Substitutions in an antibody Fv modelled against a CPCC domain protein

The target was a cysteine-rich CPCC domain-containing protein from Pseudomonadota.

Target sequence: MTTKKESHLPCPCCESPTIGVRGDYEICPVCGWEDDPVQSDDPTFAGGANQSSLNEARKHWQTTKTKVH

Starting heavy and light chains, each numbered sequentially: VH: QVQLQESGPGLVKPSETLSLTCTVSGFSISRYKWHWVRQAPGKGLEWLGVIYSDGRARYNTPFTSRLTISVDTSKNQFSLKLSSVTAADTAVYYCARIRHKYGLHWGQGTLVTVSS VL: EIVLTQSPDFQSVTPKEKVTITCRASQSVRSALHWYQQKPDQSPKLLIKHATTLMSGIPSRFSGSGSGTDFTLTINSLEAEDAATYYCQQDHSRPLTFGQGTKLEIK

Structure prediction before any mutation:
């Protein structure tokens, strides 16, 4: 374990440590995922803050490394 | 103290372009998306569109040909242009961060009247 | 487009009474349904997010319930300052849509 945790939480989509407050609809600057707590709780849900579901956005990111919207 | 403030002309002639700017203070806009909503006098709320900090915008279907939303992160501002206005575009225009963790992040609203 | 229909459109209410406002969505919005209060000449104020979560600083007499297509805003003991127009709003799908509003007046 490092001597200190990252001050940012992992993005639900790309896991980059970019989110300051969980579930506050903050947009990850790395992958473009908006941190919608409804979509985090149900990764199959398409709609809400992001048109893609979290599952779809994760797959897209893993395949392409391009931003979601 | 976080504040959103709409600014722009309150009177616009028919067929011209309505132009508004939202200035956000006390709060960086670079990590969030921002909305425009309007309300005709005595009527309900109508969503116009949203802008992401990277400049991508999404518009409500009736406005796709007339509406442009833009962002300037260096000024902490985002803007609305609605072309070819008619009397039906008379409304109070609000800028807003609708999805958020804390209280109201709506501007006070600005009335724009379309009249000769 | 998801249409939100509120009931009633208008209600005149005696202080301290319980008020119930309903919002019906034309298709499921899951829990992505929010309630706003708007007083004359003011911008809308978020009361309840995600159907049931009371926003910080909002009096506990306000509560929300429901999921899917049928939602309710309840004011358990109406206060005079609660005279306002109330809107439901969904962000399940674009375009974001609002209910037509429910105006509450005090008798």
């Amino acid at each position: 374990m490092t001597t200190k945790k990252e001050s940012h939480l992992p993005c639900p989509c790309c896991e980059s440590p970019t989110i300051g407050v969980r579930g506050d609809y903050e947009i990850c600057p790395v992958c473009g995922w908006e941190d919608d707590p409804v979509q985090s709780d149900d990764p199959t849900f398409a709609g809400g803050a992001n048109q893609s579901s979290l599952n779809e956005a994760r797959k897209h990111w893993q395949t392409t490394k391009t931003k979601v919207h | 103290q976080v504040q959103l403030q709409e600014s722009g002309p309150g009177l616009v002639k028919p067929s011209e372009t309505l132009s508004l700017t939202c200035t956000v203070s006390g709060f960086s806009i670079s990590r969030y998306k921002w909305h425009w909503v309007r309300q005709a006098p005595g009527k309900g709320l109508e969503w116009l569109g949203v802008i992401y900090s990277d400049g991508r915008a999404r518009y409500n279907t009736p406005f796709t040909s007339r509406l442009t939303i833009s962002v300037d992160t260096s000024k902490n501002q985002f803007s609305l242009k609605l072309s070819s206005v008619t009397a039906a575009d008379t409304a109070v225009y609000y800028c807003a961060r609708i999805r958020h963790k804390y209280g109201l992040h709506w501007g006070q609203g600005t009335l724009v009247t379309v009249s000769s | 487009e998801i249409v939100l229909t509120q009931s009633p459109d208008f209600q005149s209410v005696t202080p301290k009474e319980k008020v119930t406002i309903t919002c019906r969505a034309s298709q499921s919005v899951r829990s992505a349904l929010h309630w706003y209060q708007q007083k004359p000449d003011q911008s809308p104020k978020l009361l309840i997010k995600h159907a049931t979560t009371l926003m910080s600083g909002i009096p506990s007499r306000f509560s929300g319930s429901g999921s899917g297509t049928d939602f309710t805003l309840t004011i358990n003991s109406l206060e005079a300052e609660d005279a306002a127009t109330y809107y439901c709003q969904q962000d399940h799908s674009r375009p974001l849509t609002f209910g037509q509003g429910t105006k509450l007046e005090i008798k």

All structures and binding effects described here were computational predictions, not measurements.

When the starting design was given light S31F and H50I, it was predicted to bind far less strongly. Light S31 in CDR-L1 had only grazed target V38, whereas light H50 in CDR-L2 had hydrogen-bonded to target Y25 and packed against Y25 and V38. The mutant could not be placed reliably, and the two effects could not be separated. The starting design remained the current lead.

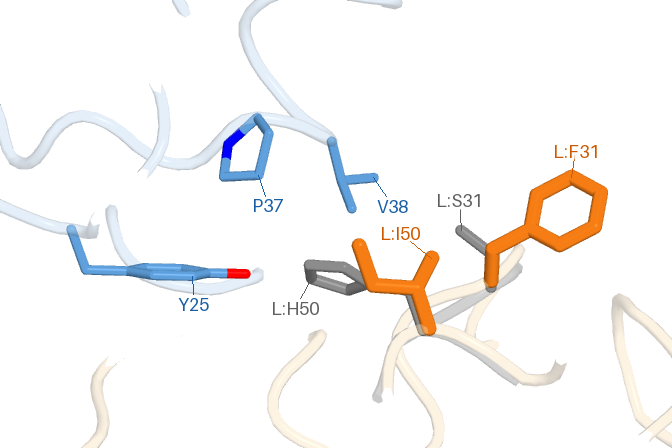
Light S31F and H50I, overlaid on the earlier pose, with old side chains in gray, new ones in orange and target Y25, P37 and V38 in blue. Each close-up shows one of several predicted models, with close polar atoms joined by dashes; the text follows the consensus of the predictions, so the two can differ.

Heavy R56N, compared with the current lead, was predicted to enhance affinity. The CDR-H2 arginine had rested against target H69, and asparagine kept that contact while adding a hydrogen bond. Nearby, heavy Y52 and D54 gained interactions with target H69, and heavy D54 paired with target K67, although contacts with target G48 and V38 were lost elsewhere. A shorter, uncharged side chain may have let the loop settle against the target's C-terminus. The substitution was carried forward.

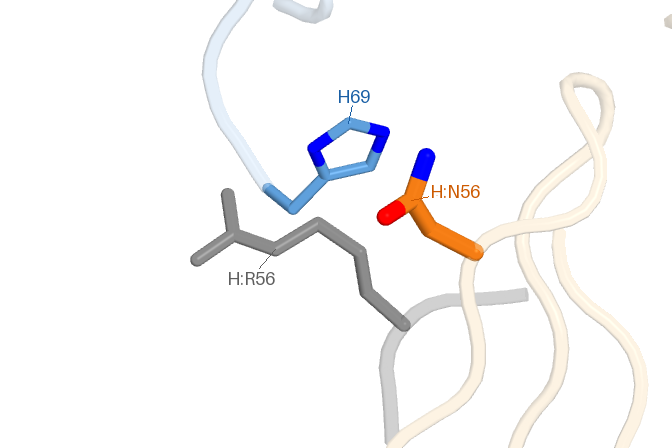
Heavy R56N beside target H69.

In a word, the prediction for heavy I98R with light A32I was better. Neither original residue had touched the target consistently. Heavy R98 in CDR-H3 formed a salt bridge with target E34 and lay against Y25 and A49, while light I32 in CDR-L1 reached the hydrophobic target residues V38 and F45. Charge pairing, nonpolar packing or both could have supplied the gain. Both substitutions entered the current lead.

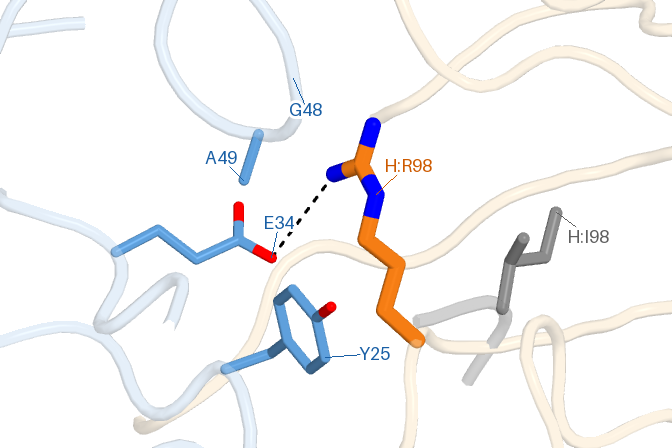
Heavy I98R among target Y25, E34, G48 and A49.

What heavy R99F produced was weaker predicted binding. In the current lead, this CDR-H3 arginine formed a salt bridge with target D24. Phenylalanine, with no charge to offer the aspartate, only brushed target D24 and Y25, and heavy R97 lost its hydrogen bond to the D24 backbone. The mutant was set aside.

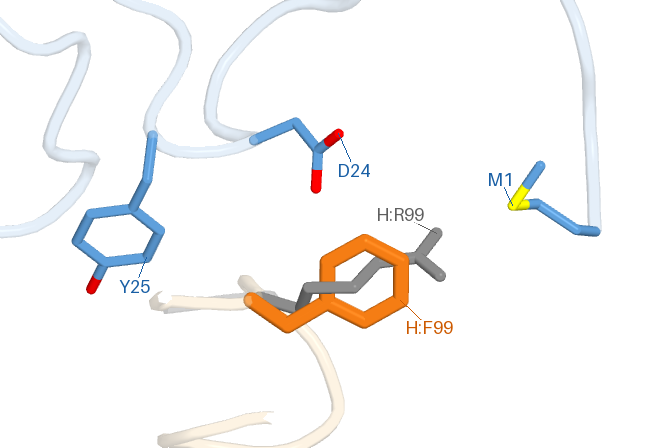
Heavy R99F with target M1, D24 and Y25.

With heavy Y32A in place, the target was predicted to be engaged better than by the current lead. The CDR-H1 tyrosine had packed against target Y25 and E26, whereas alanine made hardly any contact. Heavy R97 gained a hydrogen bond to the target Y25 backbone while giving up its salt bridge with D24, and heavy R99 settled against that aspartate. Removing the ring may have made room for CDR-H3 to fit differently. This mutant became the current lead.

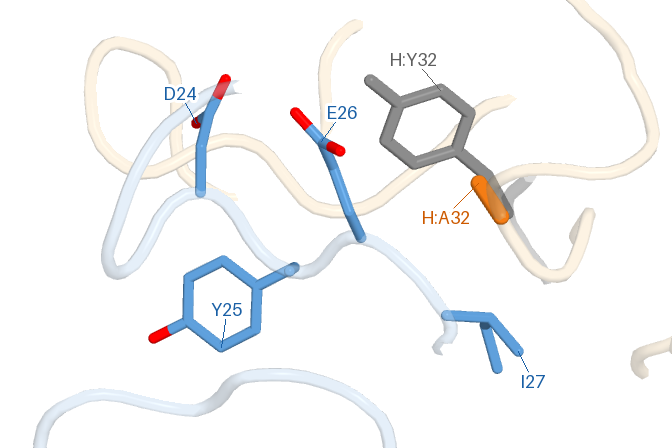
Heavy Y32A beside target D24, Y25, E26 and I27.

As for heavy R99Y, modelled binding became far worse. Arginine had both packed against target D24 and paired with its charge, but tyrosine scarcely reached D24 or Y25. Heavy R97 also lost its bond to the target Y25 backbone. As with phenylalanine, an aromatic ring appeared poorly suited to this acidic site, and arginine was retained.

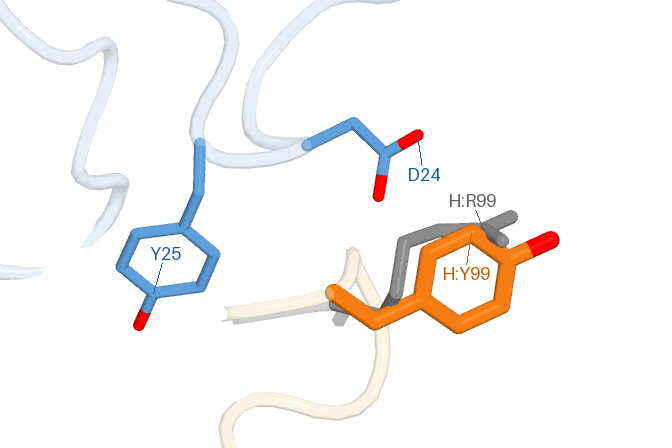
Heavy R99Y with target D24 and Y25.

When the current lead was given heavy R98E, it was expected to bind far less strongly. Arginine had formed a salt bridge with target E34 and contacted Y25 and A49. No dependable pose emerged for the glutamate mutant, so repulsion from target E34 was a plausible but unconfirmed explanation. The substitution was dropped.

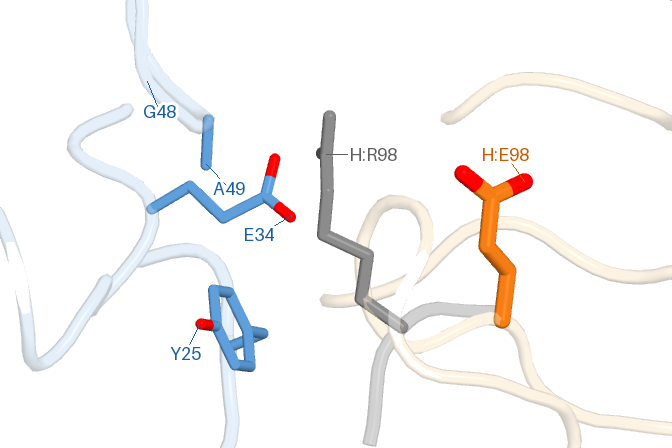
Heavy R98E with target Y25, E34, G48 and A49.

Heavy D54E was predicted to roughly preserve the affinity of the current lead. The CDR-H2 aspartate had hydrogen-bonded to target H69, and the longer glutamate formed a salt bridge with target K67 instead. One polar interaction apparently offset the other, and aspartate was kept.

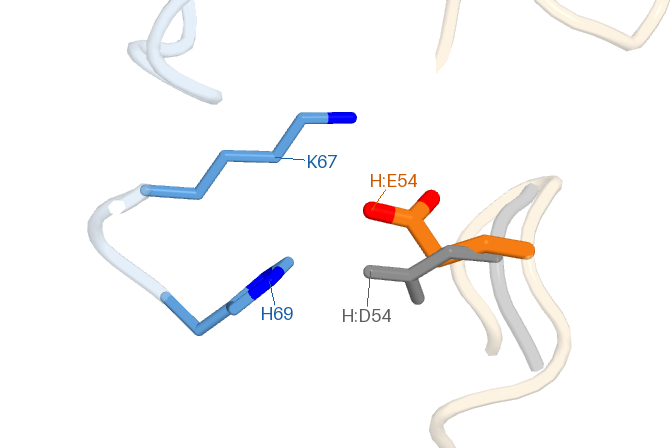
Heavy D54E near target K67 and H69.

The computed effect of heavy Y52M was best summed up as neutral. The CDR-H2 tyrosine had lain against target I27 and H69, which methionine only skimmed. Hydrogen bonds from heavy D54 to target H69 and from heavy R97 to target Y25 also disappeared. The contacts did not explain why these losses were tolerated, and the current lead was unchanged.

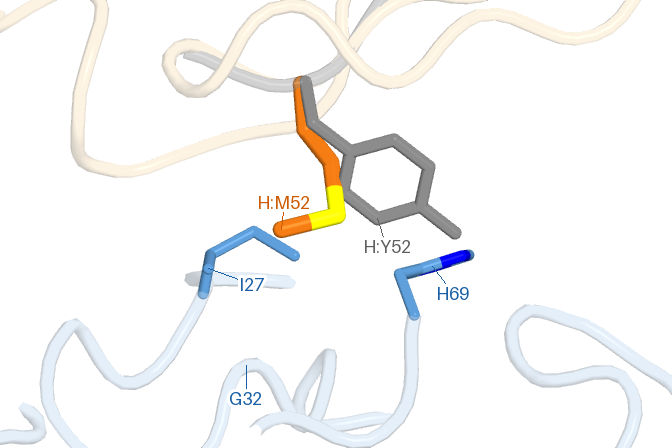
Heavy Y52M with target I27, G32 and H69.

Heavy R31N produced much weaker predicted binding. This CDR-H1 arginine had formed a salt bridge with target E26, a hydrogen bond to the T18 backbone and a main-chain hydrogen bond with I27. Asparagine kept only marginal contact with target I27, the pose shifted, and heavy R97 lost its bonds to the target backbone. The short, neutral side chain probably lacked the reach and charge to anchor the loop, and it was not adopted.

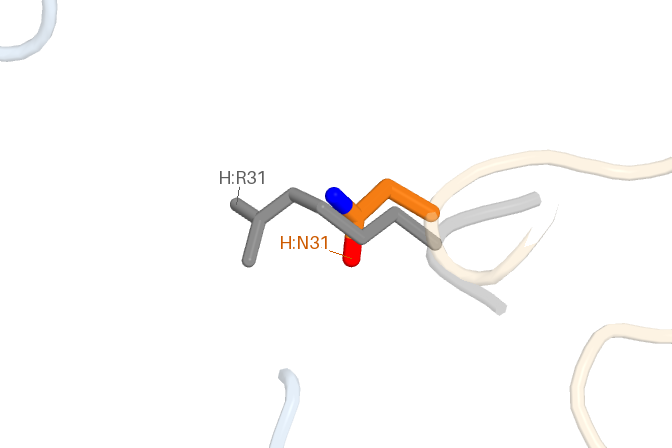
Heavy R31N, with the earlier binder overlaid on the mutant's pose.

With heavy A32M in place, modelled engagement of the target was worse than with the current lead. Methionine restored the packing against target Y25 and E26 that alanine lacked, but heavy R97 lost its hydrogen bonds to the backbone of target D24 and Y25. Filling this space seemed to cost more than it returned, so alanine stayed.

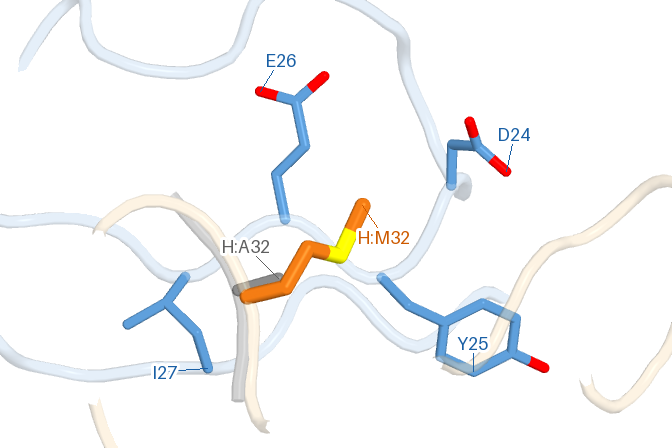
Heavy A32M beside target D24, Y25, E26 and I27.

In the case of heavy R31Q, predicted binding fell sharply. Although longer than asparagine, glutamine likewise failed to reproduce the arginine's bonds to target T18, E26 and I27, and the binder again shifted. The two amide mutants together suggested that hydrogen-bonding capacity could not replace a long, positively charged side chain here. Arginine was retained.

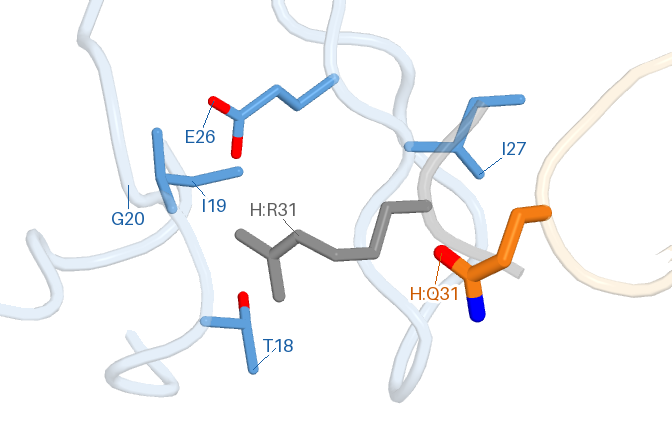
Heavy R31Q with target T18, I19, G20, E26 and I27.

When heavy A32I was introduced, the binder was predicted to hold the target far less strongly. Isoleucine pressed against target E26, and heavy R97 lost its bond to the target Y25 backbone, although heavy R31 gained contacts. Tyrosine, methionine and isoleucine had thus all fared worse than alanine, which pointed to crowding, perhaps aggravated here by branching close to the backbone. The mutant was set aside.

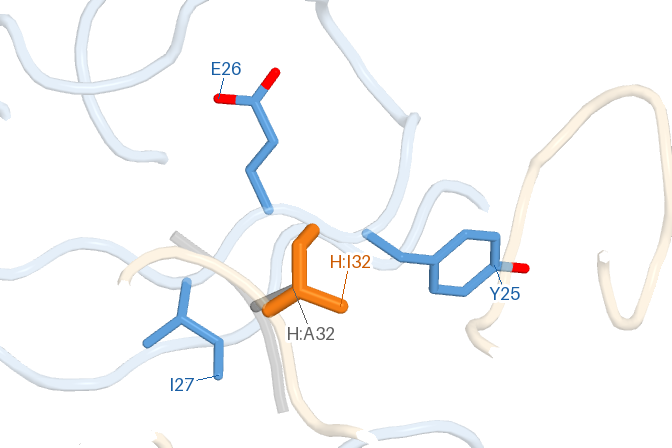
Heavy A32I beside target Y25, E26 and I27.

Heavy K33L, relative to the current lead, was predicted to reduce affinity greatly. The CDR-H1 lysine had packed against target I27, formed a salt bridge with E34 and hydrogen-bonded to the A49 backbone. Leucine made no persistent contact, and the pose moved. The charged amino group, which leucine lacks, probably helped to locate the loop, and lysine was kept.

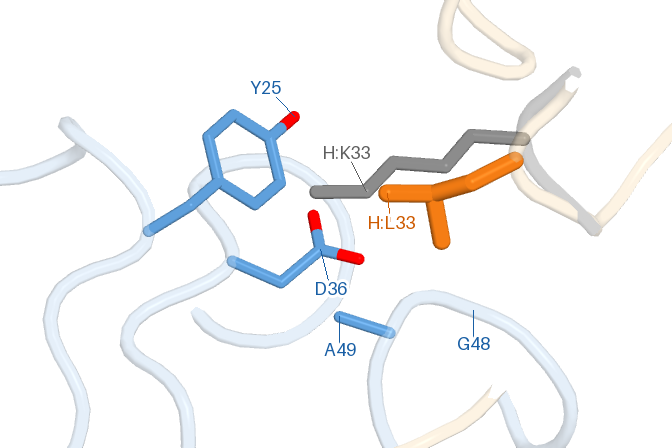
Heavy K33L, with the earlier binder overlaid on the mutant's pose, near target Y25, D36, G48 and A49.

In a word, heavy N56H was predicted to be neutral. In the current lead, asparagine simply rested against target H69, and histidine did the same while adding a hydrogen bond. Either polar residue seemed to suit the site, but the extra bond brought no clear benefit, and asparagine stayed.

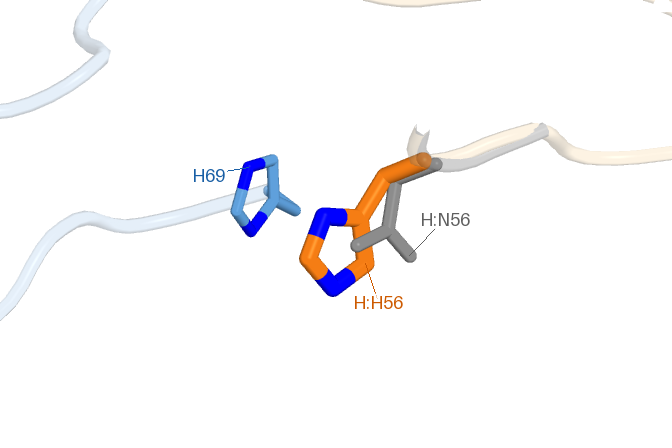
Heavy N56H beside target H69.

What heavy K33R and R99S produced together was essentially unaltered predicted binding. Heavy R33 kept the lysine's interactions with target I27, E34 and A49 and added hydrogen bonds to target N50 and the G32 backbone. Heavy S99 gave up the arginine's packing and salt bridge with target D24. A gain at one site may have balanced a loss at the other, but neither substitution was examined alone. The pair was not carried forward.

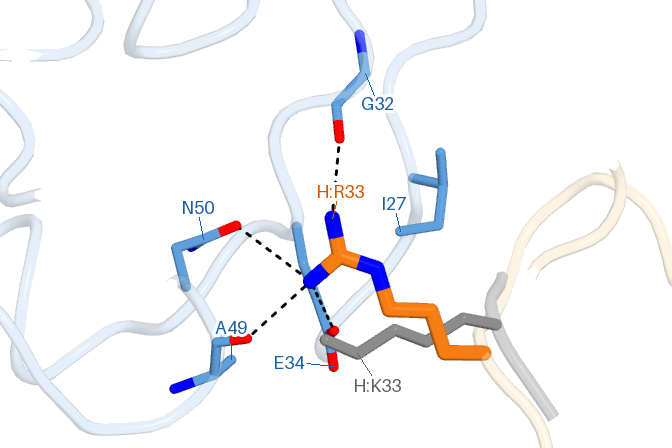
Heavy K33R among target I27, G32, E34, A49 and N50.

With heavy N56T and R98M in place, predicted engagement was far poorer than with the current lead. Threonine still lay against target H69, but methionine lost the arginine's contacts with target Y25, E34 and A49. The pose shifted, bringing heavy H100 to those residues and breaking the bonds from heavy R31 to target E26 and I27. Loss of the arginine was the likelier cause, in keeping with heavy R98E, although a contribution from threonine could not be excluded. Neither substitution was kept.

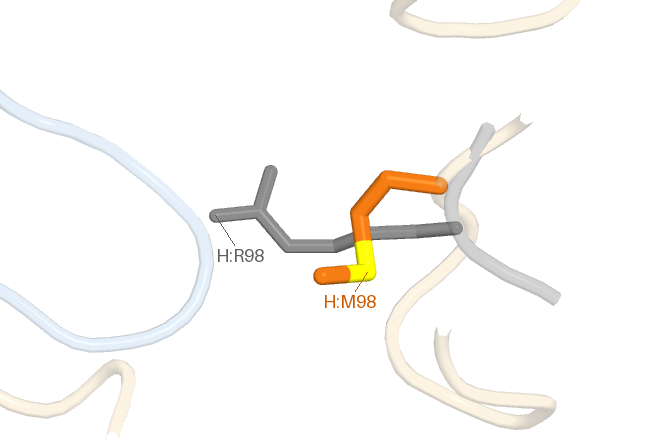
Heavy R98M, with the earlier binder overlaid on the mutant's pose.

The best design overall carried heavy Y32A, R56N and I98R together with light A32I. It was predicted to bind far better than the starting design, and its interface was modelled with confidence.

Final sequence: VH: QVQLQESGPGLVKPSETLSLTCTVSGFSISRAKWHWVRQAPGKGLEWLGVIYSDGNARYNTPFTSRLTISVDTSKNQFSLKLSSVTAADTAVYYCARRRHKYGLHWGQGTLVTVSS VL: EIVLTQSPDFQSVTPKEKVTITCRASQSVRSILHWYQQKPDQSPKLLIKHATTLMSGIPSRFSGSGSGTDFTLTINSLEAEDAATYYCQQDHSRPLTFGQGTKLEIK

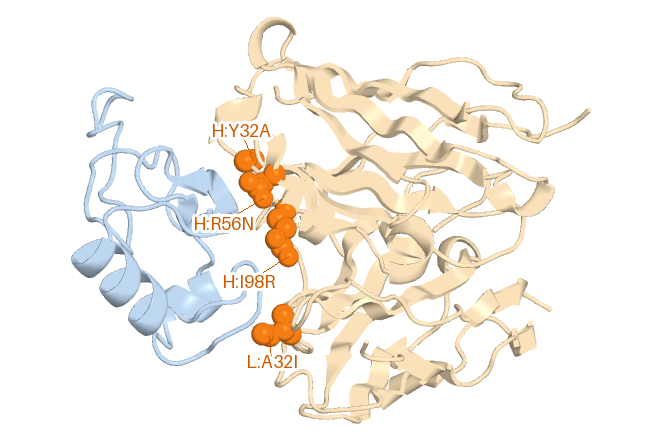
The final complex, with the target in pale blue, the binder in pale orange and side chains that differ from the start as orange spheres.

Taken together, the predictions favored long, positively charged side chains facing the target's acidic residues: heavy R31 at target E26, heavy K33 and R98 at target E34, and heavy R99 at target D24. They also favored a small residue at heavy position 32, with heavy R97 bonded to the backbone of target D24 and Y25. CDR-H2 was more permissive, accepting tyrosine or methionine at heavy 52 and either acidic residue at heavy 54, and preferring asparagine or histidine to arginine at heavy 56. Light R30, H92 and the hydrophobic I32 gathered around target F45, light R30 paired with target D42, and light H50 met target V38, although no light-chain position was varied alone. The changes to avoid, on these predictions, were removing or reversing the positive charge at heavy 31, 33 or 98, adding bulk at heavy 32, placing an aromatic ring at heavy 99, and combining light S31F with H50I.